The target is a protein of the sce7726 family from an unclassified Mesorhizobium, and the sequence used here may be just one domain of it.

Target sequence: MDRSTKIAPLTRDADIRIPLIGWLRSQHPDDGSTGFVEEFKMPKPSARIDVAVVNGELAGFEIKSDRDSLSRLTSQVPAFSRFFDKVSLVTTAKHHASARMKIPLWWGIILYGEGTSFQIARTPKQNRSVDIRSLLFALSKGEISDLGRLAGCRISTSDKKSLMVEKAEAAICEQEIRDHARDLIRGRSRQPMVHRCRS

The site centres on a helical stretch of the target, His96 to Lys102, and the loop that follows it through Leu105. Nearby are Val77 in another helix, Arg122 in a strand and Lys125 in a loop. The surface mixes nonpolar side chains with positively charged ones. The binder is an 84-residue minibinder.

Starting binder: HHHHHEEEEEEEEEEELEEILVELHERKDEFPSPVAFLEELERRIEAAGLDDARQRILGQIEGFDQLLRYARRVRRRRRRRRRR

In silico complex, binder last:
């Protein structure tokens, strides 16, 4: 038995998420250049990351509170690693050693502590393996069409999404796709919810 | 297929990772915490370019105690090979 048998209340996702977003905002200019997207969804396999931060790159943050198990990381690691330029796990002392064993070395680690504090235990590195096709599928049809317009290439929403993705891949270089996709995702955070339609 | 160059490279990388793990396990009492041990293991893996091998060999290990048990099995297996 642990010598400290009294256990403080276990942290929950909500205990970490709200202070995390505040802390992330404090790390970035308050001039509209940085977007914050909660519950960023990815298709196939379907996954959702807790917070995405976007400016010149797309950074993902996944929370593992005291109440969470790490078992879902087995599926989450490959899913998040497909989309984000950087990924960090936001967790607690309870999970720290186990998290280091289960996540890639290029993922960062941020520790949530008492007094709603955050400490960077490991800085994330640039993802070298972003899957451009998966990134395109994470956009709506309207966003893919806008990406085409930004790149000087017409991609019509009258096509099925899979064909729109094929056309974008064929006509637009990967760096342009990454840059425009990030800009479009950033735009989601500035629009009122009623104007953000998904197709 | 009779020749699998990728499998041979993976086996060599896995053997190098196992060697690192055994070396650190022999020094395990020098580390003040599991995190300190893991940080040194990570540094060695990164310096040797063994990130993929780490995922293949250690990706299924659920905790630090299990990692130490794995290291002991590897150490015993490698000692038997060296005695030959």
């Amino acid at each position: 038995m642990d010598r400290s048998t009294k256990i403080a209340p276990l942290t929950r996702d909500a205990d970490i998420r709200i202070p995390l977003i505040g802390w992330l905002r404090s790390q970035h200019p308050d001039d509209g250049s940085t977007g914050f997207v909660e519950e960023f969804k990815m298709p196939k396999p379907s996954a959702r990351i807790d917070v995405a931060v976007v400016n010149g790159e797309l950074a993902g943050f996944e929370i593992k509170s005291d109440r969470d198990s790490l078992s879902r990381l087995t599926s989450q690691v490959p899913a998040f690693s497909r989309f984000f330029d950087k990924v960090s796990l936001v967790t607690t002392a309870k999970h720290h050693a186990s998290a280091r064993m289960k996540i890639p070395l290029w993922w960062g680690i941020i520790l949530y502590g008492e007094g709603t504090s955050f400490q960077i235990a490991r800085t994330p590195k640039q993802n070298r393996s972003v899957d451009i096709r998966s990134l395109l599928f994470a956009l709506s049809k309207g966003e893919i069409s806008d990406l085409g317009r930004l790149a000087g290439c017409r991609i019509s929403t009258s096509d099925k999404k899979s064909l729109m993705v094929e056309k974008a891949e064929a006509a637009i270089c990967e760096q342009e796709i990454r840059d425009h996709a990030r800009d479009l995702i950033r735009g989601r955070s500035r629009q009122p919810m009623v104007h953000r339609c998904r197709s | 297929h009779h020749h699998h160059h990728e499998e041979e490279e993976e086996e060599e990388e896995e053997e190098e990772l196992e060697e690192i793990l055994v070396e650190l396990h022999e020094r395990k009492d020098e580390f003040p915490s599991p995190v300190a041990f893991l940080e040194e293991l990570e540094r060695r893996i990164e310096a040797a370019g063994l990130d993929d091998a780490r995922q293949r060999i250690l990706g299924q290990i659920e905790g630090f105690d299990q990692l130490l048990r794995y290291a002991r099995r590897v150490r015993r297996r490698r000692r038997r090979r060296r005695r030959r």

Every structure here, and every gain, loss or tie, is a computed estimate rather than a measurement.

At the start, the binder's second helix lays Val35, Leu38 and Ile45 against the target and offers it three glutamates, at positions 39, 42 and 46. Arg54 reaches over from the third helix, and Ile61, Glu62 and Leu67 make contact further along the chain. Each variant is built on the best design so far and compared with it.

The first variant combines Leu38→Lys with Glu42→Val, and it scores far below the starting design. The binder's Leu38 had rested against the target's Ala97, Arg100 and Met101, while Glu42 formed salt bridges with Arg100 and Arg122 and touched Leu105. The variant cannot be placed reliably on the target. Lysine brings positive charge near an arginine, and valine cannot form a salt bridge, so either change could be responsible.

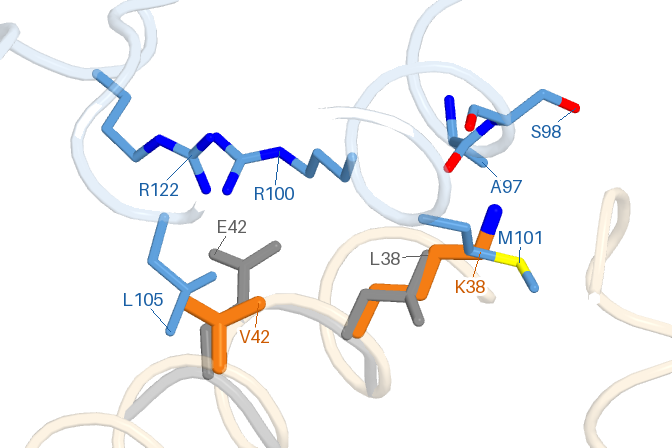
Leu38→Lys and Glu42→Val laid onto the earlier pose, with old side chains gray, new ones orange and target residues, including Arg100, Met101 and Arg122, blue. In every panel, a dashed line is a polar contact in that particular model; the description keeps to bonds found in a majority of the models.

On its own, Leu38→Glu is predicted to destabilize the complex severely, again leaving no trustworthy binding pose. A negative charge might look attractive so close to the target's Arg100, but the leucine also covers Ala97 and Met101. A carboxylate there would probably shed water without finding enough polar partners, which suggests this position needs a nonpolar side chain.

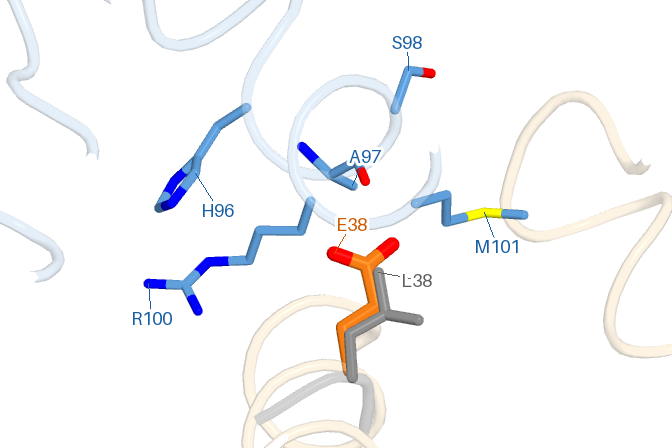
Leu38→Glu superimposed on the earlier pose, beside the target's Ala97, Arg100 and Met101.

Pairing Glu39→Met with Asp51→Asn also scores far below the start. The binder's Glu39 had lain along the target's Arg100 and formed a salt bridge with it, whereas Asp51 only grazed Leu105. No dependable pose emerges. The lost bridge is the more obvious suspect, but both changes remove a negative charge facing a positive site, and their effects cannot be separated.

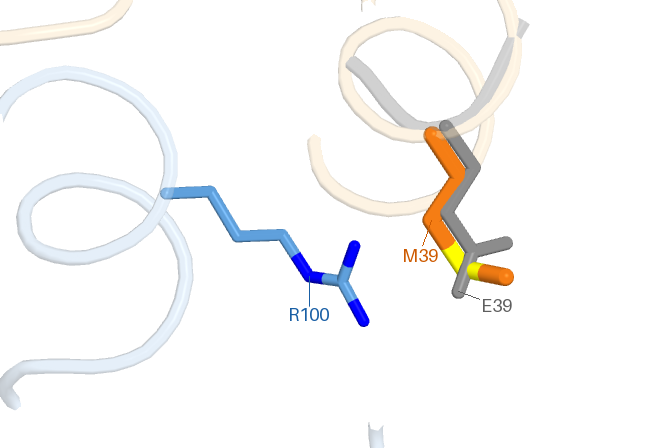
Glu39→Met, overlaid on the earlier pose next to the target's Arg100.

Glu39→Ser together with Phe64→Ile is predicted to destabilize the complex. Serine is short and uncharged, so the salt bridge to the target's Arg100 disappears and only a faint contact remains. Position 64, in the binder's fourth helix, just brushes Met101 with either side chain. The contacts point toward Glu39, though replacing the phenylalanine could also affect the binder's own packing.

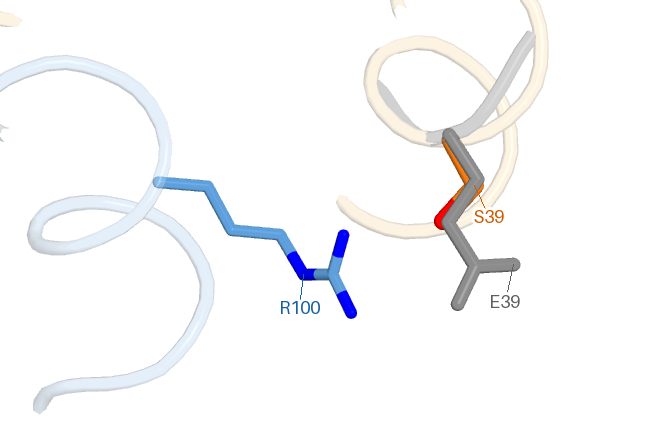
Glu39→Ser and the target's Arg100.

With Glu42→Asn and Glu62→Asn, the design falls far below the start. Besides Glu42's links to the target's two arginines, this pair gives up a salt bridge from Glu62, in a binder loop, to the target's Lys102. Asparagine can make hydrogen bonds, but it is shorter than glutamate and neutral. The variant's placement is too uncertain to show what either new residue does.

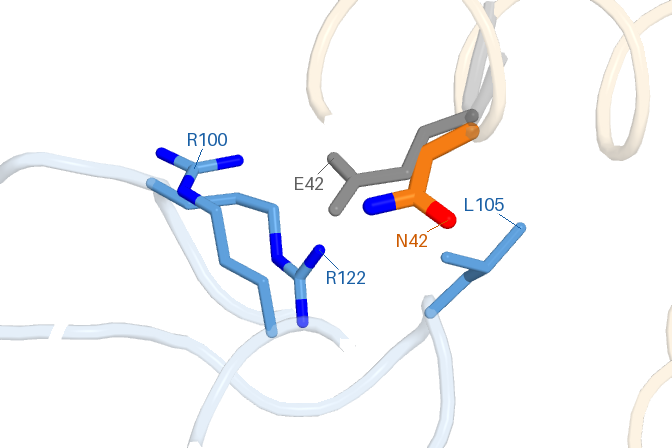
Glu42→Asn placed on the earlier pose, among the target's Arg100, Leu105 and Arg122.

The single change Glu42→Ser is predicted to destabilize the complex greatly, and no convincing pose is found. This isolates position 42. Glutamate's carboxylate engages both Arg100 and Arg122 on the target while the side chain also lies against Leu105. Serine has neither the reach nor the charge, and the likely lesson is that this interface depends on that combination.

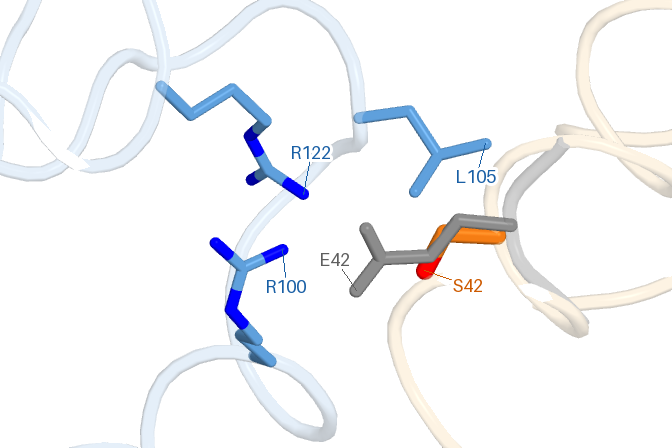
Glu42→Ser set onto the earlier pose, with the target's Arg100, Leu105 and Arg122.

Ile61→Leu, in the loop after the binder's third helix, is predicted to stabilize the complex. Both side chains nestle against the target's Met101, so the contacts alone do not explain the gain. Leucine has the same size and greasiness but branches one carbon further from the backbone, which may fit the methionine or the loop more comfortably. The Leu61 variant becomes the best design so far.

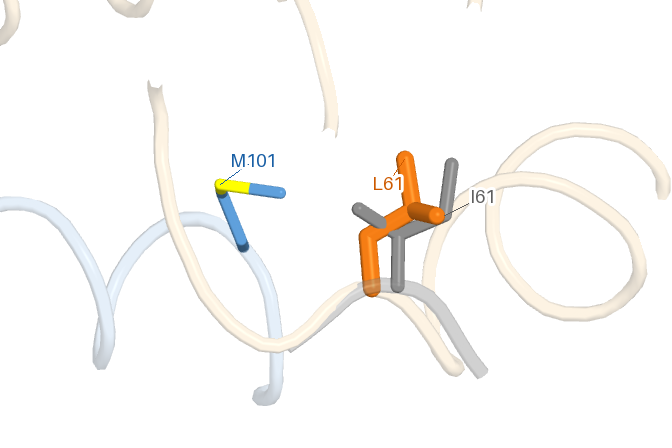
Ile61→Leu beside the target's Met101.

Adding Gly59→Glu and Leu67→Thr gives a score far below the best design so far. The binder's Gly59, in the third helix, had been in marginal contact with the target's Met101 and Lys102, and Leu67 had leaned on Met101. The variant has no reliable pose. Threonine offers the methionine less nonpolar surface, and glutamate may be too large for the space at 59, but neither effect is isolated.

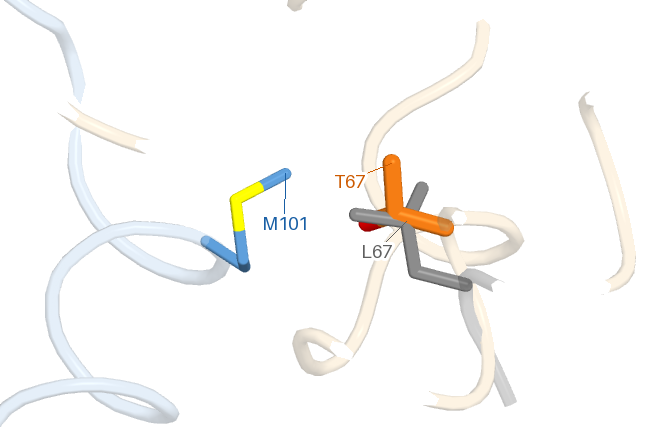
Leu67→Thr near the target's Met101.

Gly59→Ala scores above the best design so far. Where glycine hardly met the target, alanine sits against Lys102 and makes a backbone hydrogen bond to it. Elsewhere, the binder's Gln55 gains a hydrogen bond to the Lys102 backbone, and Glu42 now lies snugly against Arg100. The added methyl group plausibly fills a small gap, and alanine's preference for helices may steady this segment. Ala59 is carried forward with Leu61.

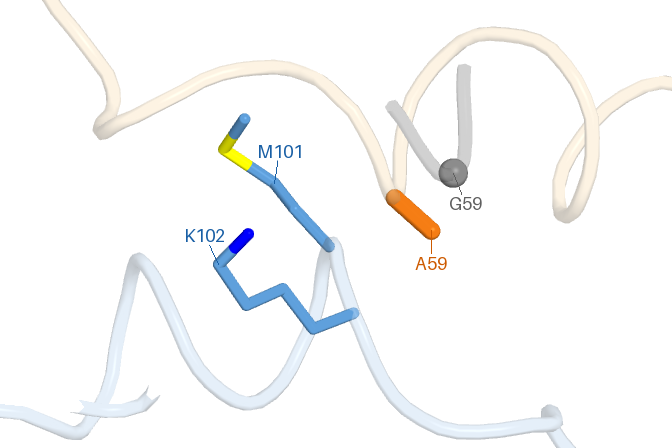
Gly59→Ala with the target's Met101 and Lys102.

Gln55→Arg is predicted to destabilize the complex sharply. The glutamine's newly gained hydrogen bond to the backbone of the target's Lys102 is lost, the arginine finds no lasting contact, and the binder shifts its pose. A neutral amide seems well matched to this stretch of backbone, whereas a longer, positive side chain may be both crowded and repelled near the lysine.

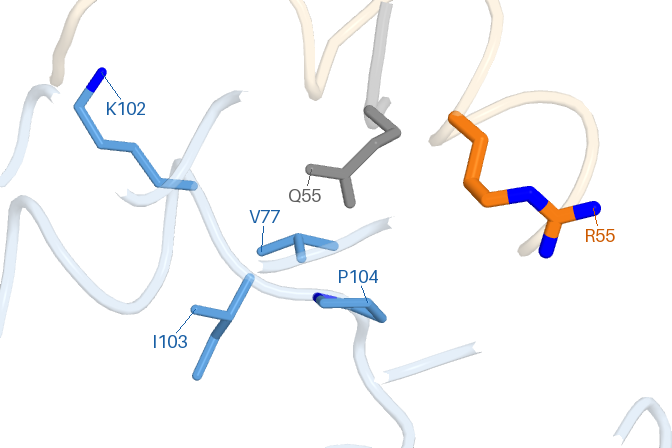
Gln55→Arg near the target's Val77, Lys102, Ile103 and Pro104.

The pair Leu38→Gln and Glu42→Phe lands far below the best design so far, without a credible pose. Glutamine puts a polar group where leucine covered the target's Ala97 and Met101. Phenylalanine could in principle stack against an arginine, but it cannot replace the salt bridges to Arg100 and Arg122. The result agrees with the earlier single changes at both positions, without showing which matters more here.

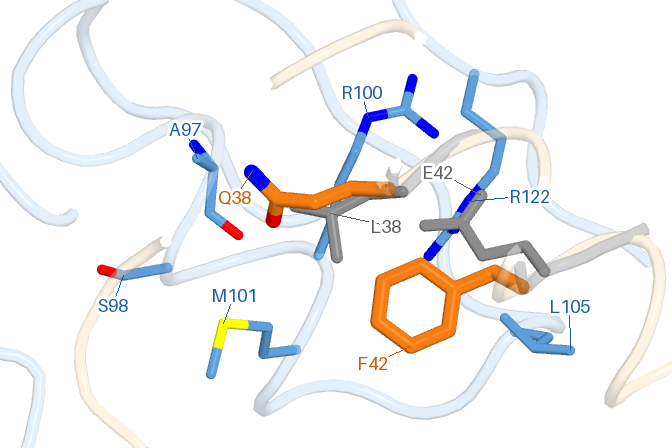
Leu38→Gln and Glu42→Phe laid over the earlier pose, facing the target's Ala97, Arg100, Met101, Leu105 and Arg122.

Asp51→Pro, in the binder's third helix, is predicted to destabilize the complex by a large margin. By this stage Asp51 rests against the target's Leu105, and proline does not hold that contact. The effect spreads along the helix: Arg54 loses a hydrogen bond to the backbone of the target's Met101, and Ala59 no longer presses against Lys102. Proline restricts the backbone and may alter how this helix meets the target.

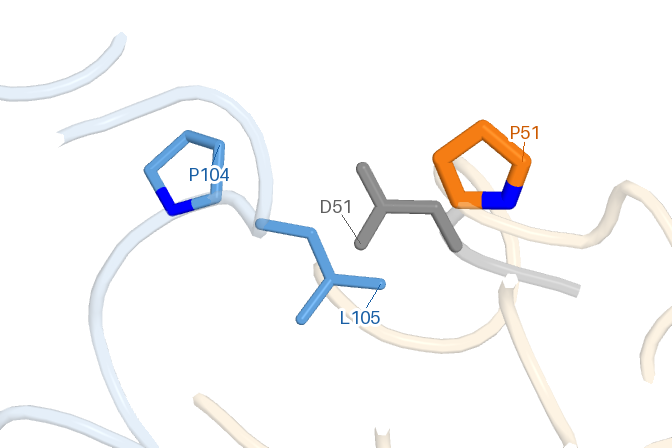
Asp51→Pro by the target's Pro104 and Leu105.

When Asp51→Pro is combined with Arg54→His, the variant scores above the best design so far. The binder's Arg54 had hydrogen-bonded to the target's backbone at Arg100, Met101 and Ile103 and lain against Pro104 and Leu105. Histidine keeps only the Leu105 contact, and Pro51 just skims that same leucine. In exchange, the binder's Glu46 settles against Leu105 and its Leu58 against Met101.

Since proline alone scores so poorly, histidine makes the difference in this background. Perhaps a compact, mostly neutral ring lets a proline-containing helix seat itself in a way the long arginine does not. Histidine is never tried alone, so it may or may not help without proline. Both changes are kept.

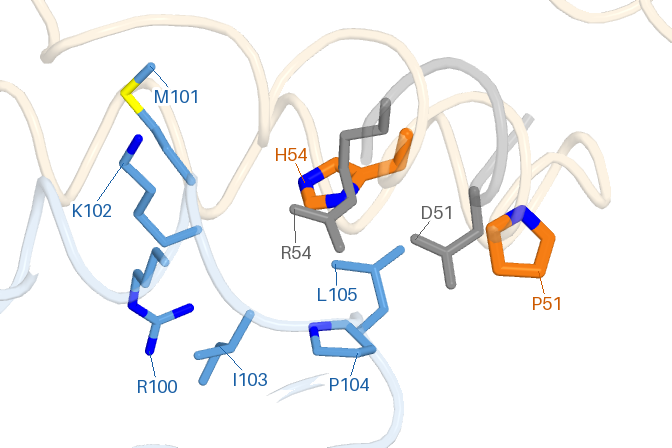
Asp51→Pro and Arg54→His along the target's segment from Arg100 to Leu105.

Lys28→Arg with Leu58→Phe is predicted to destabilize the complex. Position 28, in the binder's first helix, makes no persistent target contact with either residue. At 58, leucine's close fit against the target's Met101 dwindles to a light touch with phenylalanine. The rigid ring may suit this space less well despite being nonpolar, although an indirect effect from position 28 cannot be excluded.

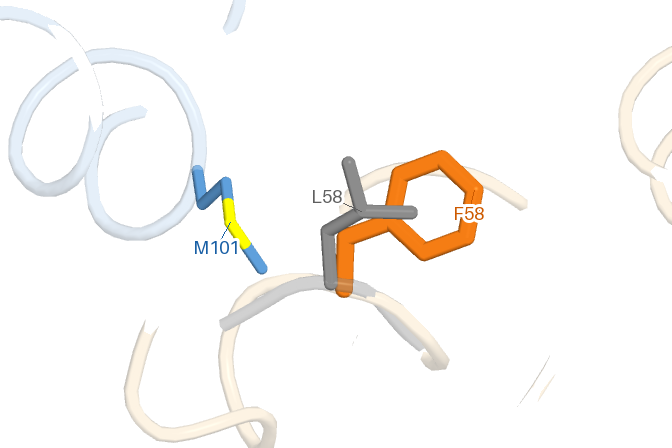
Leu58→Phe next to the target's Met101.

Leu38→Phe and Glu42→Arg together score far below the best design so far, and the binder's position is again unresolved. Arginine reverses the charge that had paired with the target's Arg100 and Arg122, so repulsion is likely. Phenylalanine keeps position 38 nonpolar but adds bulk against Ala97 and Met101. With both changed at once, it remains unclear whether an aromatic ring would be tolerated there.

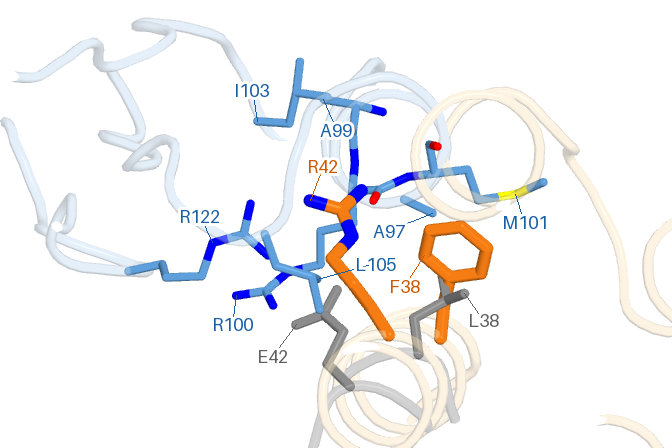
Leu38→Phe and Glu42→Arg mapped onto the earlier pose, near the target's Ala97, Arg100, Met101, Leu105 and Arg122.

Gly63→Ser, in a binder loop, scores below the best design so far. Glycine lightly touched the target's Ser98 and Met101, and serine retains only the slight contact with Met101. That small difference says little about the cause. Glycine can adopt backbone angles that other residues find costly, and this loop may need that freedom.

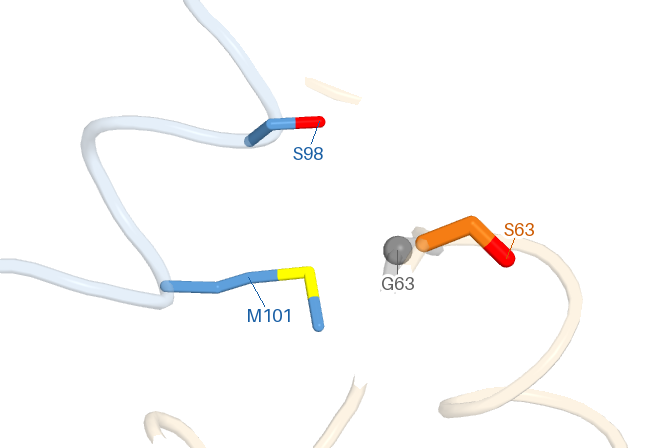
Gly63→Ser near the target's Ser98 and Met101.

The best design overall carries Asp51→Pro, Arg54→His, Gly59→Ala and Ile61→Leu. It scores far above the start, and its interface is predicted with confidence.

Final binder: HHHHHEEEEEEEEEEELEEILVELHERKDEFPSPVAFLEELERRIEAAGLPDAHQRILAQLEGFDQLLRYARRVRRRRRRRRRR

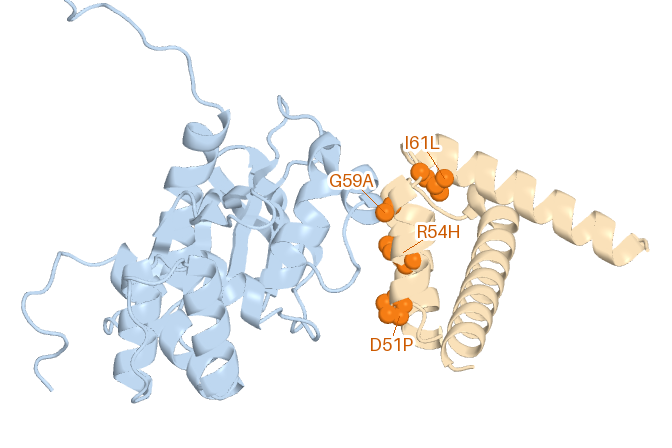
The whole final complex, with the target pale blue, the binder pale orange and side chains that differ from the start shown as orange spheres.

The predictions favor a binder that meets this target's positive charges with long acidic side chains. Glu42, bridging the target's Arg100 and Arg122, has the clearest support, with Glu39 also pairing with Arg100 and Glu46 with Lys125. Nonpolar residues cover the rest: the binder's Val35 lies against His96 and Ala97, its Leu38, Leu58 and Leu61 gather around Met101, and its Ile45 and His54 meet Leu105.

Near the target's Lys102, the predictions favor a small alanine at binder position 59 and a neutral glutamine at 55, both making hydrogen bonds that involve the backbone. They also prefer glycine at 63, and favor Pro51 only in the company of His54. The things to avoid are a charge at 38, loss of the glutamate at 42 and arginine at 55, with weaker evidence against giving up Glu39 or placing an aromatic ring at 58.